**Client:** What surface does this minibinder cover on its target, a thioredoxin-dependent peroxiredoxin from Pseudomonadota?

The target sequence: MQVVQITAGMDAPHFELPDADMQPFNIASQLGKKNVVLYFYPRDDTPGCTLEANEFSDLEEEFAKFDTIVIGVSRDDCLSHATFRDKYGLSVLLLSDPDARVCKRYGVMYEKESGAEPGRSVDGHKKMSIKRSTFVIDKQGKLRHVMYGVQAHGHAQEIFNVIKGLK

The 79-residue starting binder: SEEERREKREIDIKYMKRAIRRYRRLVAKYAAEGEDPAKLRFWQERLVEAEAFLERLEAGEVEPGTMLAFIRKARNAYR

Co-folded model of the target and the binder:
Amino acid sequence: MQVVQITAGMDAPHFELPDADMQPFNIASQLGKKNVVLYFYPRDDTPGCTLEANEFSDLEEEFAKFDTIVIGVSRDDCLSHATFRDKYGLSVLLLSDPDARVCKRYGVMYEKESGAEPGRSVDGHKKMSIKRSTFVIDKQGKLRHVMYGVQAHGHAQEIFNVIKGLK
Amino acid sequence: SEEERREKREIDIKYMKRAIRRYRRLVAKYAAEGEDPAKLRFWQERLVEAEAFLERLEAGEVEPGTMLAFIRKARNAYR
Repeated sequence: MQVVQITAGMDAPHFELPDADMQPFNIASQLGKKNVVLYFYPRDDTPGCTLEANEFSDLEEEFAKFDTIVIGVSRDDCLSHATFRDKYGLSVLLLSDPDARVCKRYGVMYEKESGAEPGRSVDGHKKMSIKRSTFVIDKQGKLRHVMYGVQAHGHAQEIFNVIKGLK
Repeated sequence: SEEERREKREIDIKYMKRAIRRYRRLVAKYAAEGEDPAKLRFWQERLVEAEAFLERLEAGEVEPGTMLAFIRKARNAYR
């Protein structure tokens, strides 16, 4: 199902996904309580994704001072998220979207092609990946900042600066 | 080398402090909900153990690299 492109000013799509401990988390539970930094990343335990998760975890207390929770989403299953979290002592909340339903609603899925060897994959199937993206959602559920295709390094500090500037 | 052990200990300390913050949030959650005293007690005990482990880790009294085994033990006992 194609999803309309997400832009600032829109209501953030609501969803419910399991966390690393298989407990359901509904993003609407944060309405009226916390800003949400919702970031999508390609895969657990890869260098870029580990750097990003570590940098967000380093800033957890700073985000909390501004009533902000940081949530990471990938297609990895709950066990993968638990292993990733424990291996690096991550403090961001990790949610599992194996069917990419939420990823598609946020417009972060893309077809990955080799730049050096363009063409179809075997049997005509194309590889779908997550474009590293971050959405800042305020306490009223409004998208205040939308970033598609971000770099991992330094991104957590960039987002914290956005949070500090809200209002 | 001693430099490598020092660096590993610093990383373990960093990660253990993050785990302790997560355990504190779990304790606060179950205390506020008041519906599962066994889970509250479980995370309270894990928090006490984690804080004691951090103190020994900061004092250099544990081998570097044991933090992950400590955290996995808490996870496996819950599941």

**Consultant:** The modelled site spans helices, strands and loops, mixing charged, polar and nonpolar residues. All structures and binding outcomes here are computed, not measured.

**Client:** If I mutate the binder with R to M at position 18, R to I at 75 and R to W at 79, does predicted binding go down?

**Consultant:** Yes, it drops. Three positive charges give way to hydrophobic groups, but neither this design nor the start docks convincingly, so contacts cannot say why. The start remains the incumbent, the best design so far, on which new mutations are made.

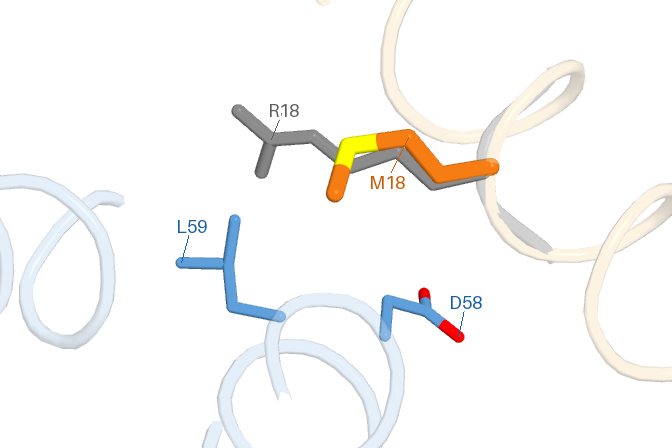
R to M at position 18 near target D58 and L59, with the old binder overlaid on the new pose (old side chain gray, new orange, target blue). Here and below, any dashes link polar atoms that lie close in one sampled model; the text follows the consensus of the predictions, so the two can differ.

**Client:** Can R to H at position 21 with E to A at 55 out-bind the incumbent?

**Consultant:** No, it is predicted to fall short. Helices 1 and 2 of the binder each lose a charge, and there is still no reliable placement to interpret.

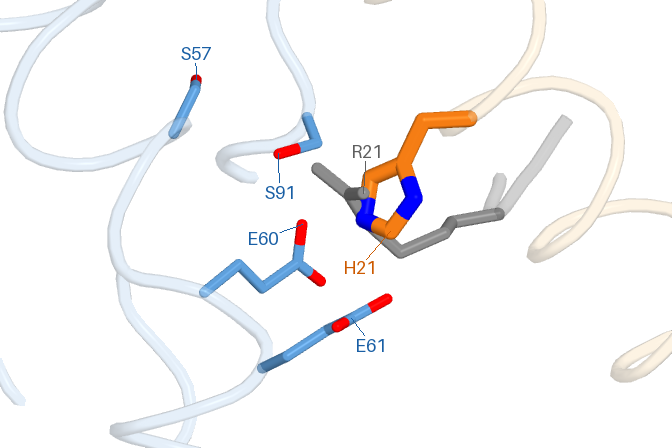
R to H at position 21, with target S57, E60, E61 and S91.

**Client:** Sort E to A at position 10: stronger binder, weaker binder or no change.

**Consultant:** Essentially no predicted change. The alanine, in helix 1, makes no consistent target contact, and the start stays.

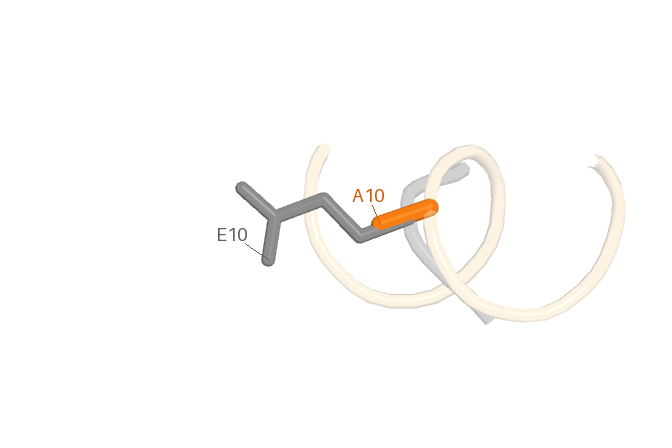
E to A at position 10, with no target residue close enough to draw.

**Client:** Which way does binding move with R to H at position 21, R to N at 46 and M to A at 67?

**Consultant:** Sharply upward in the prediction, making this the incumbent. The binder now has a defined placement, with its H21 against target E60 and E61, while N46 in helix 2 and A67 in helix 3 make no lasting contact. H21 also appears in an earlier losing design, so it cannot take the credit alone.

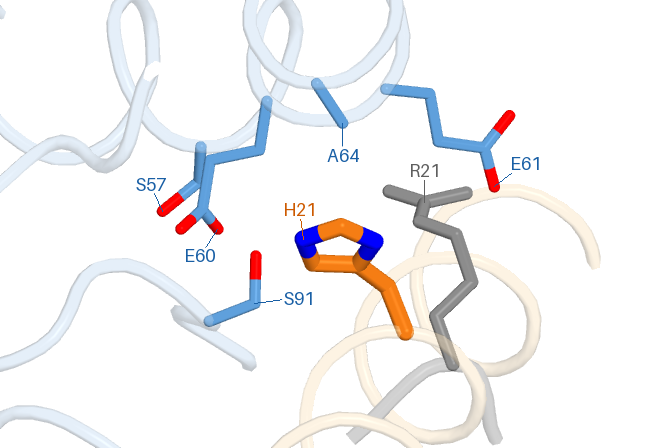
R to H at position 21, with target S57, E60, E61, A64 and S91.

**Client:** Is R to L at position 25 expected to enhance or reduce affinity?

**Consultant:** Expected to reduce it greatly. Binder R25, in helix 1, forms a salt bridge with target E60 and a hydrogen bond to the target's S91 backbone. Leucine's side chain can do neither, which probably explains why docking becomes uncertain.

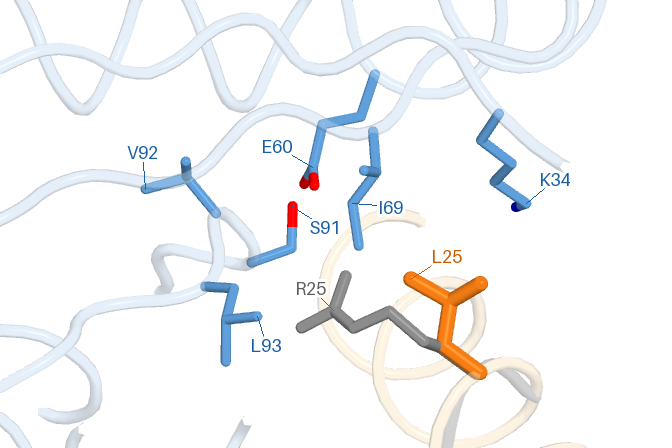
R to L at position 25, overlaid on the earlier pose near target E60, S91 and L93.

**Client:** If I introduce R to V at position 18, does binding go down?

**Consultant:** Yes, predicted binding drops steeply. From helix 1, binder R18 pairs with the target's D58, hydrogen-bonds to its N54 and the backbone of its N54, Y88 and G89, and rests against its S57 and S91. Short, nonpolar valine presumably cannot sustain that network, and no dependable placement remains.

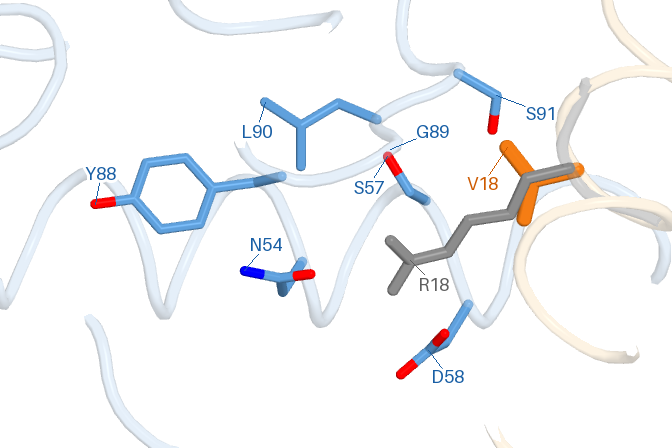
R to V at position 18, overlaid on the earlier pose near target N54, D58 and G89.

**Client:** Can K to Y at position 14 with R to K at 18 out-bind the incumbent?

**Consultant:** No, it falls far short in the model, without a settled pose. Binder K14 only grazes target D58. Lysine at 18 keeps the charge but lacks arginine's fan of hydrogen-bond donors, suggesting charge is not enough, though the tyrosine may share the blame.

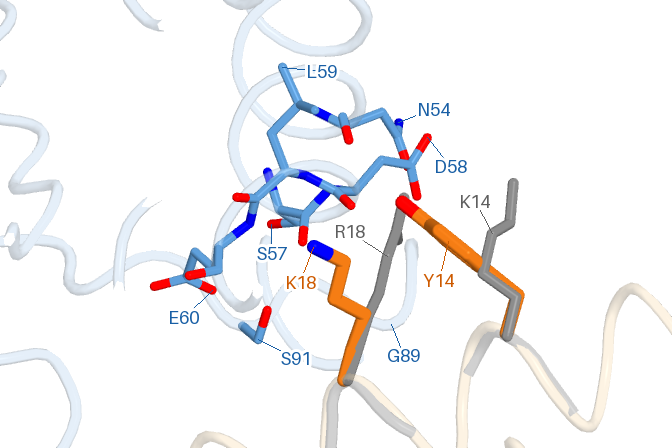
R to K at position 18 and K to Y at 14, overlaid on the earlier pose near target N54 and D58.

**Client:** Sort R to Y at position 22 with I to F at 71: stronger, weaker or unchanged.

**Consultant:** Much weaker, by prediction. Binder R22 lies against target R85 and S91, despite sharing R85's charge, and binder I71 in helix 3 brushes target D86. Clear docking is lost, perhaps because one or both aromatic rings fit poorly.

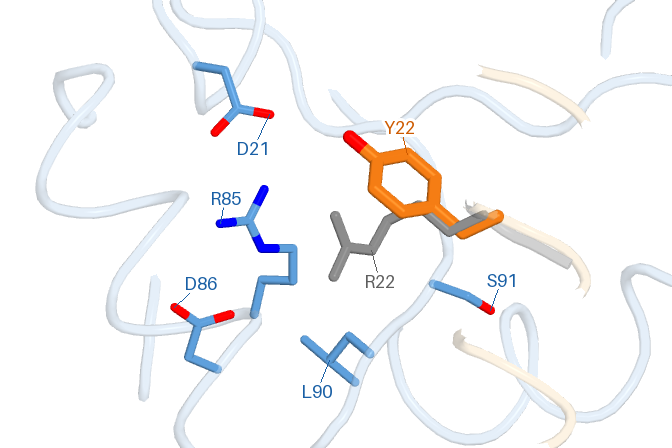
R to Y at position 22, overlaid on the earlier pose near target R85, D86 and S91.

**Client:** Which direction does binding take with Y to A at position 15, R to A at 72 and R to M at 75?

**Consultant:** Steeply downward in the model, with no reliable pose. Binder Y15 covers target G89, binder R72 skims target D86 and K87, and the binder's loop residue R75 forms a salt bridge with that same D86. Losing the ring or the charges facing this acid could each matter.

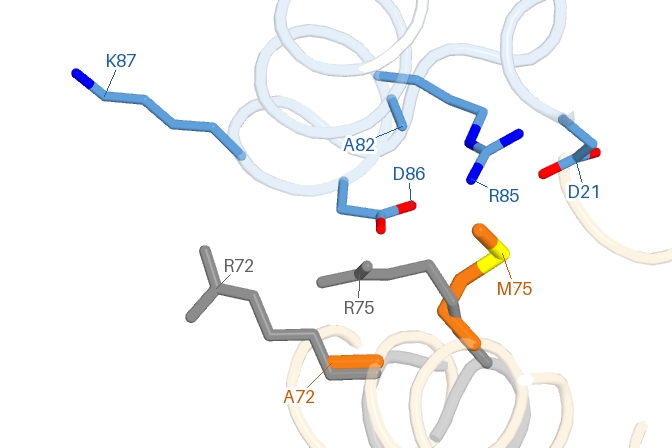
R to M at position 75 and R to A at 72, overlaid on the earlier pose near target R85, D86 and K87.

**Client:** Should L to S at position 26 with E to A at 55 enhance or reduce affinity?

**Consultant:** It is expected to enhance it, and both mutations carry forward. Neither position holds a target contact before or after, so the effect looks indirect. Binder K14 gains a salt bridge to target D58, and binder Y30 now touches and hydrogen-bonds to target Q23. Meanwhile, binder R18 loses its bond to target Y88, and binder H21 leaves target E61.

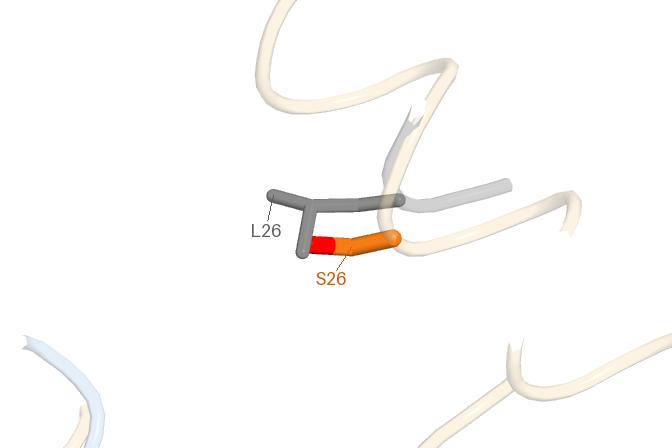
L to S at position 26, with no target residue within drawing range.

**Client:** If I introduce K to R at position 29, K to I at 39 and Y to Q at 78, does binding go down?

**Consultant:** Yes, computed binding drops heavily. The binder's loop residue Y78 nestles among target M22, C78, L79 and A82, hydrogen-bonding to the backbone of target A20, C78 and L79. Binder K39 in helix 2 hydrogen-bonds to target Q23, which binder K29 hardly reaches. None of the replacements keeps a steady contact, and binder Y30 also loses Q23. Glutamine probably cannot fill the ring's place, but its effect is not isolated.

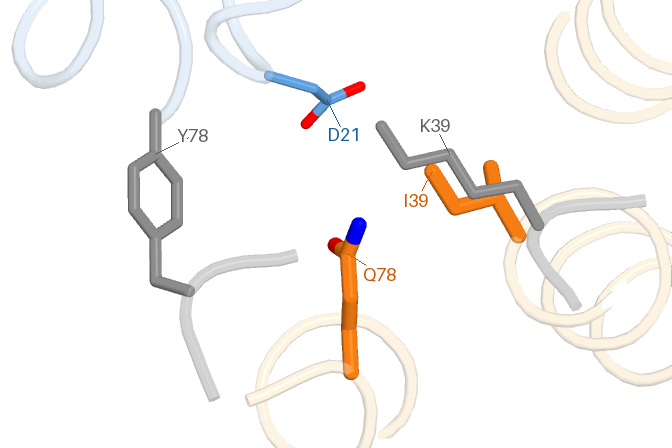
Y to Q at position 78 and K to I at 39 near target D21, with the old binder overlaid on the new pose.

**Client:** Can Y to I at position 15, H to K at 21 and K to D at 39 out-bind the incumbent?

**Consultant:** No, this design is predicted to fall far short. The original residues meet target G89, E60 (faintly) and Q23, respectively, and the mutant has no clear placement. The lost ring or the reversed charge at 39 might be responsible.

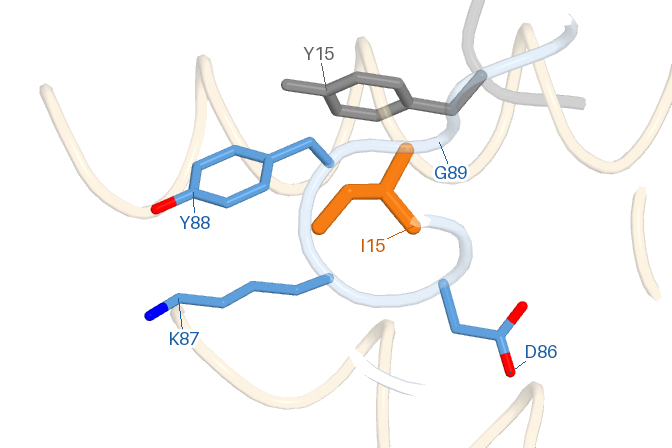
Y to I at position 15, with target D86, K87, Y88 and G89.

**Client:** Sort R to W at position 22, K to Y at 39 and R to N at 72: stronger, weaker or unchanged.

**Consultant:** Far weaker as modelled, with uncertain docking. In this incumbent, R22 also forms a salt bridge with target D86. Shedding three positive charges beside an acidic surface plausibly hurts, as could bulky rings near target R85 and Q23.

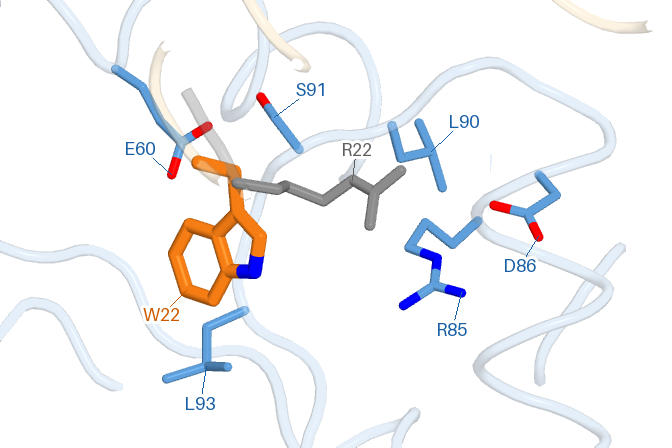
R to W at position 22, overlaid on the earlier pose near target R85, D86 and S91.

**Client:** Give the direction of any binding change for R to Y at position 18, R to W at 22 and Y to M at 78.

**Consultant:** Predicted binding deteriorates greatly, and the pose is unresolved. The rings cannot reproduce salt bridges to target D58 and D86, and methionine has no hydroxyl to offer the target backbone. Any of these losses could contribute.

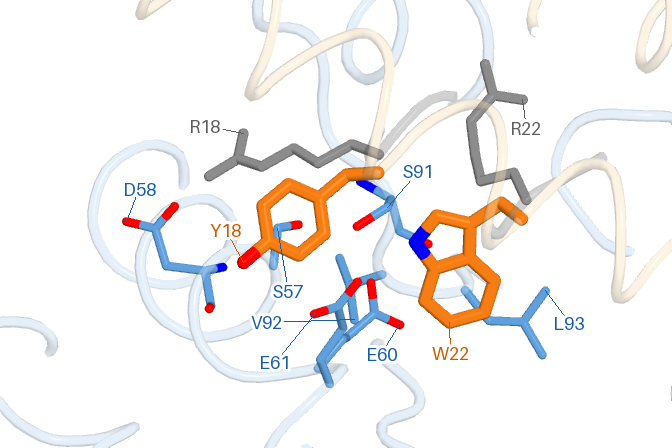
R to Y at position 18 and R to W at 22, overlaid on the earlier pose near target D58, E60 and S91.

**Client:** Is R to T at position 18 with R to E at 72 expected to enhance or reduce affinity?

**Consultant:** Expected to reduce it severely, leaving no trustworthy placement. Threonine is likely too short for arginine's network around target N54 and D58, and the new glutamate may repel target D86.

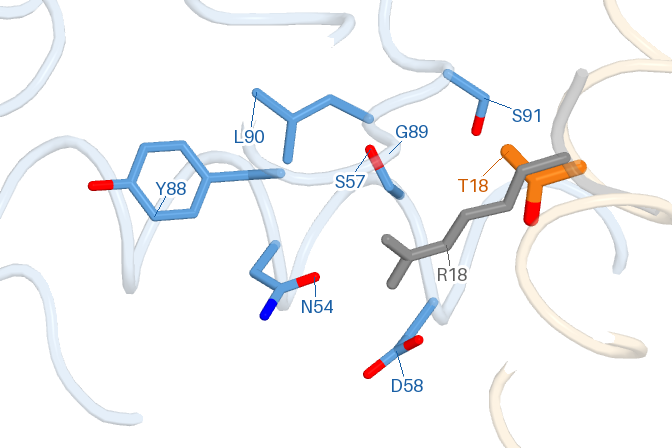
R to T at position 18, overlaid on the earlier pose near target N54, D58 and G89.

**Client:** With Y to F at position 15, R to M at 22 and Y to M at 78, does binding go down?

**Consultant:** Yes, the predicted drop is large, and docking becomes unclear. Phenylalanine keeps a ring for target G89, so I suspect the methionines more, since they give up the salt bridge to target D86 and the backbone bonds around target C78.

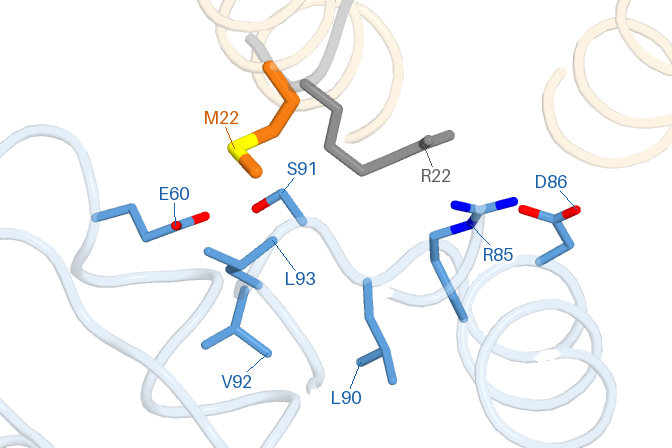
R to M at position 22, overlaid on the earlier pose near target R85, D86 and S91.

**Client:** Can K to S at position 73 out-bind the incumbent?

**Consultant:** Yes, it can in the prediction, and it becomes the incumbent. Neither side chain at this helix 3 position consistently touches the target, so contacts do not explain the gain.

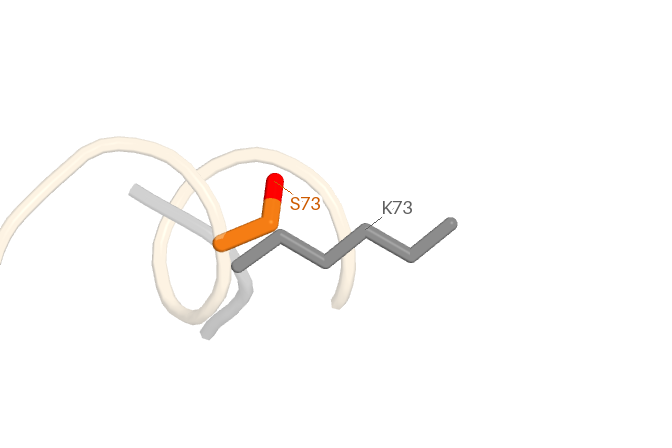
K to S at position 73, with no target residue near enough to show.

**Client:** Sort R to K at position 25 with L to I at 68: stronger, weaker or unchanged.

**Consultant:** Much weaker by prediction, with no firm pose. Lysine may be unable to span target E60, S91 and L93 as arginine does. Binder L68 only skirts target D86 through G89, although isoleucine's branching could disturb helix 3.

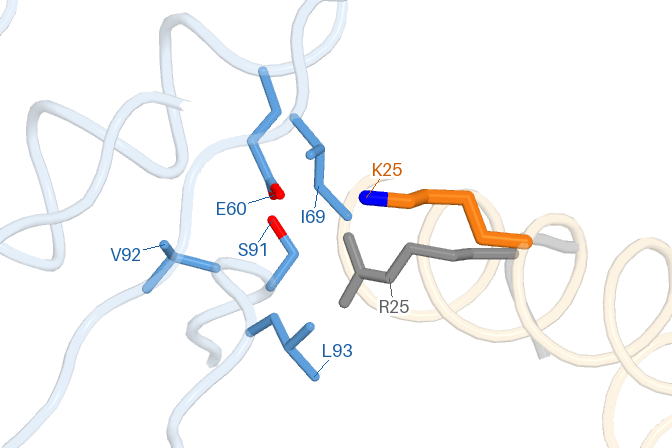
R to K at position 25, overlaid on the earlier pose near target E60, S91 and L93.

**Client:** Which design is best overall?

**Consultant:** The one combining R to H at position 21, L to S at 26, R to N at 46, E to A at 55, M to A at 67 and K to S at 73. It has a confidently modelled interface and far better predicted binding than the start.

Its sequence: SEEERREKREIDIKYMKRAIHRYRRSVAKYAAEGEDPAKLRFWQENLVEAEAFLARLEAGEVEPGTALAFIRSARNAYR

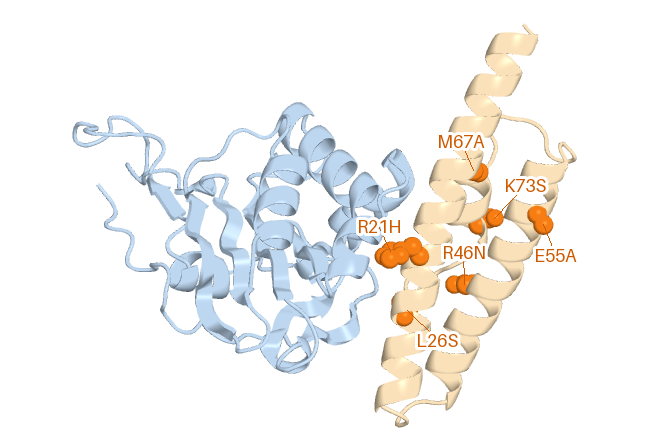
The whole final complex, target pale blue and binder pale orange, with side chains that differ from the start as orange spheres.

**Client:** What does this target want from a binder?

**Consultant:** The predictions favor a helix whose arginines, at 18 and 25, reach target D58 and E60 while hydrogen-bonding to nearby backbone. Single mutations support both. Along that helix, K14 adds a salt bridge, and Y15, H21 and R22 lie against target G89, E60 and R85, respectively.

They also favor tyrosine at 78, combining ring packing with backbone bonds around target C78 and L79, though that evidence comes from grouped mutations. Nearby, the binder's polar-tipped Y30 and K39 meet target Q23, and its W43 and A77 cover target D21.

The models disfavor nonpolar replacements at 18 and 25, and even lysine there appears only in losing combinations, as do aromatics or methionine at 22. The favored designs keep both arginines and the tyrosine at 78, and change mostly positions that make no steady contact with the target.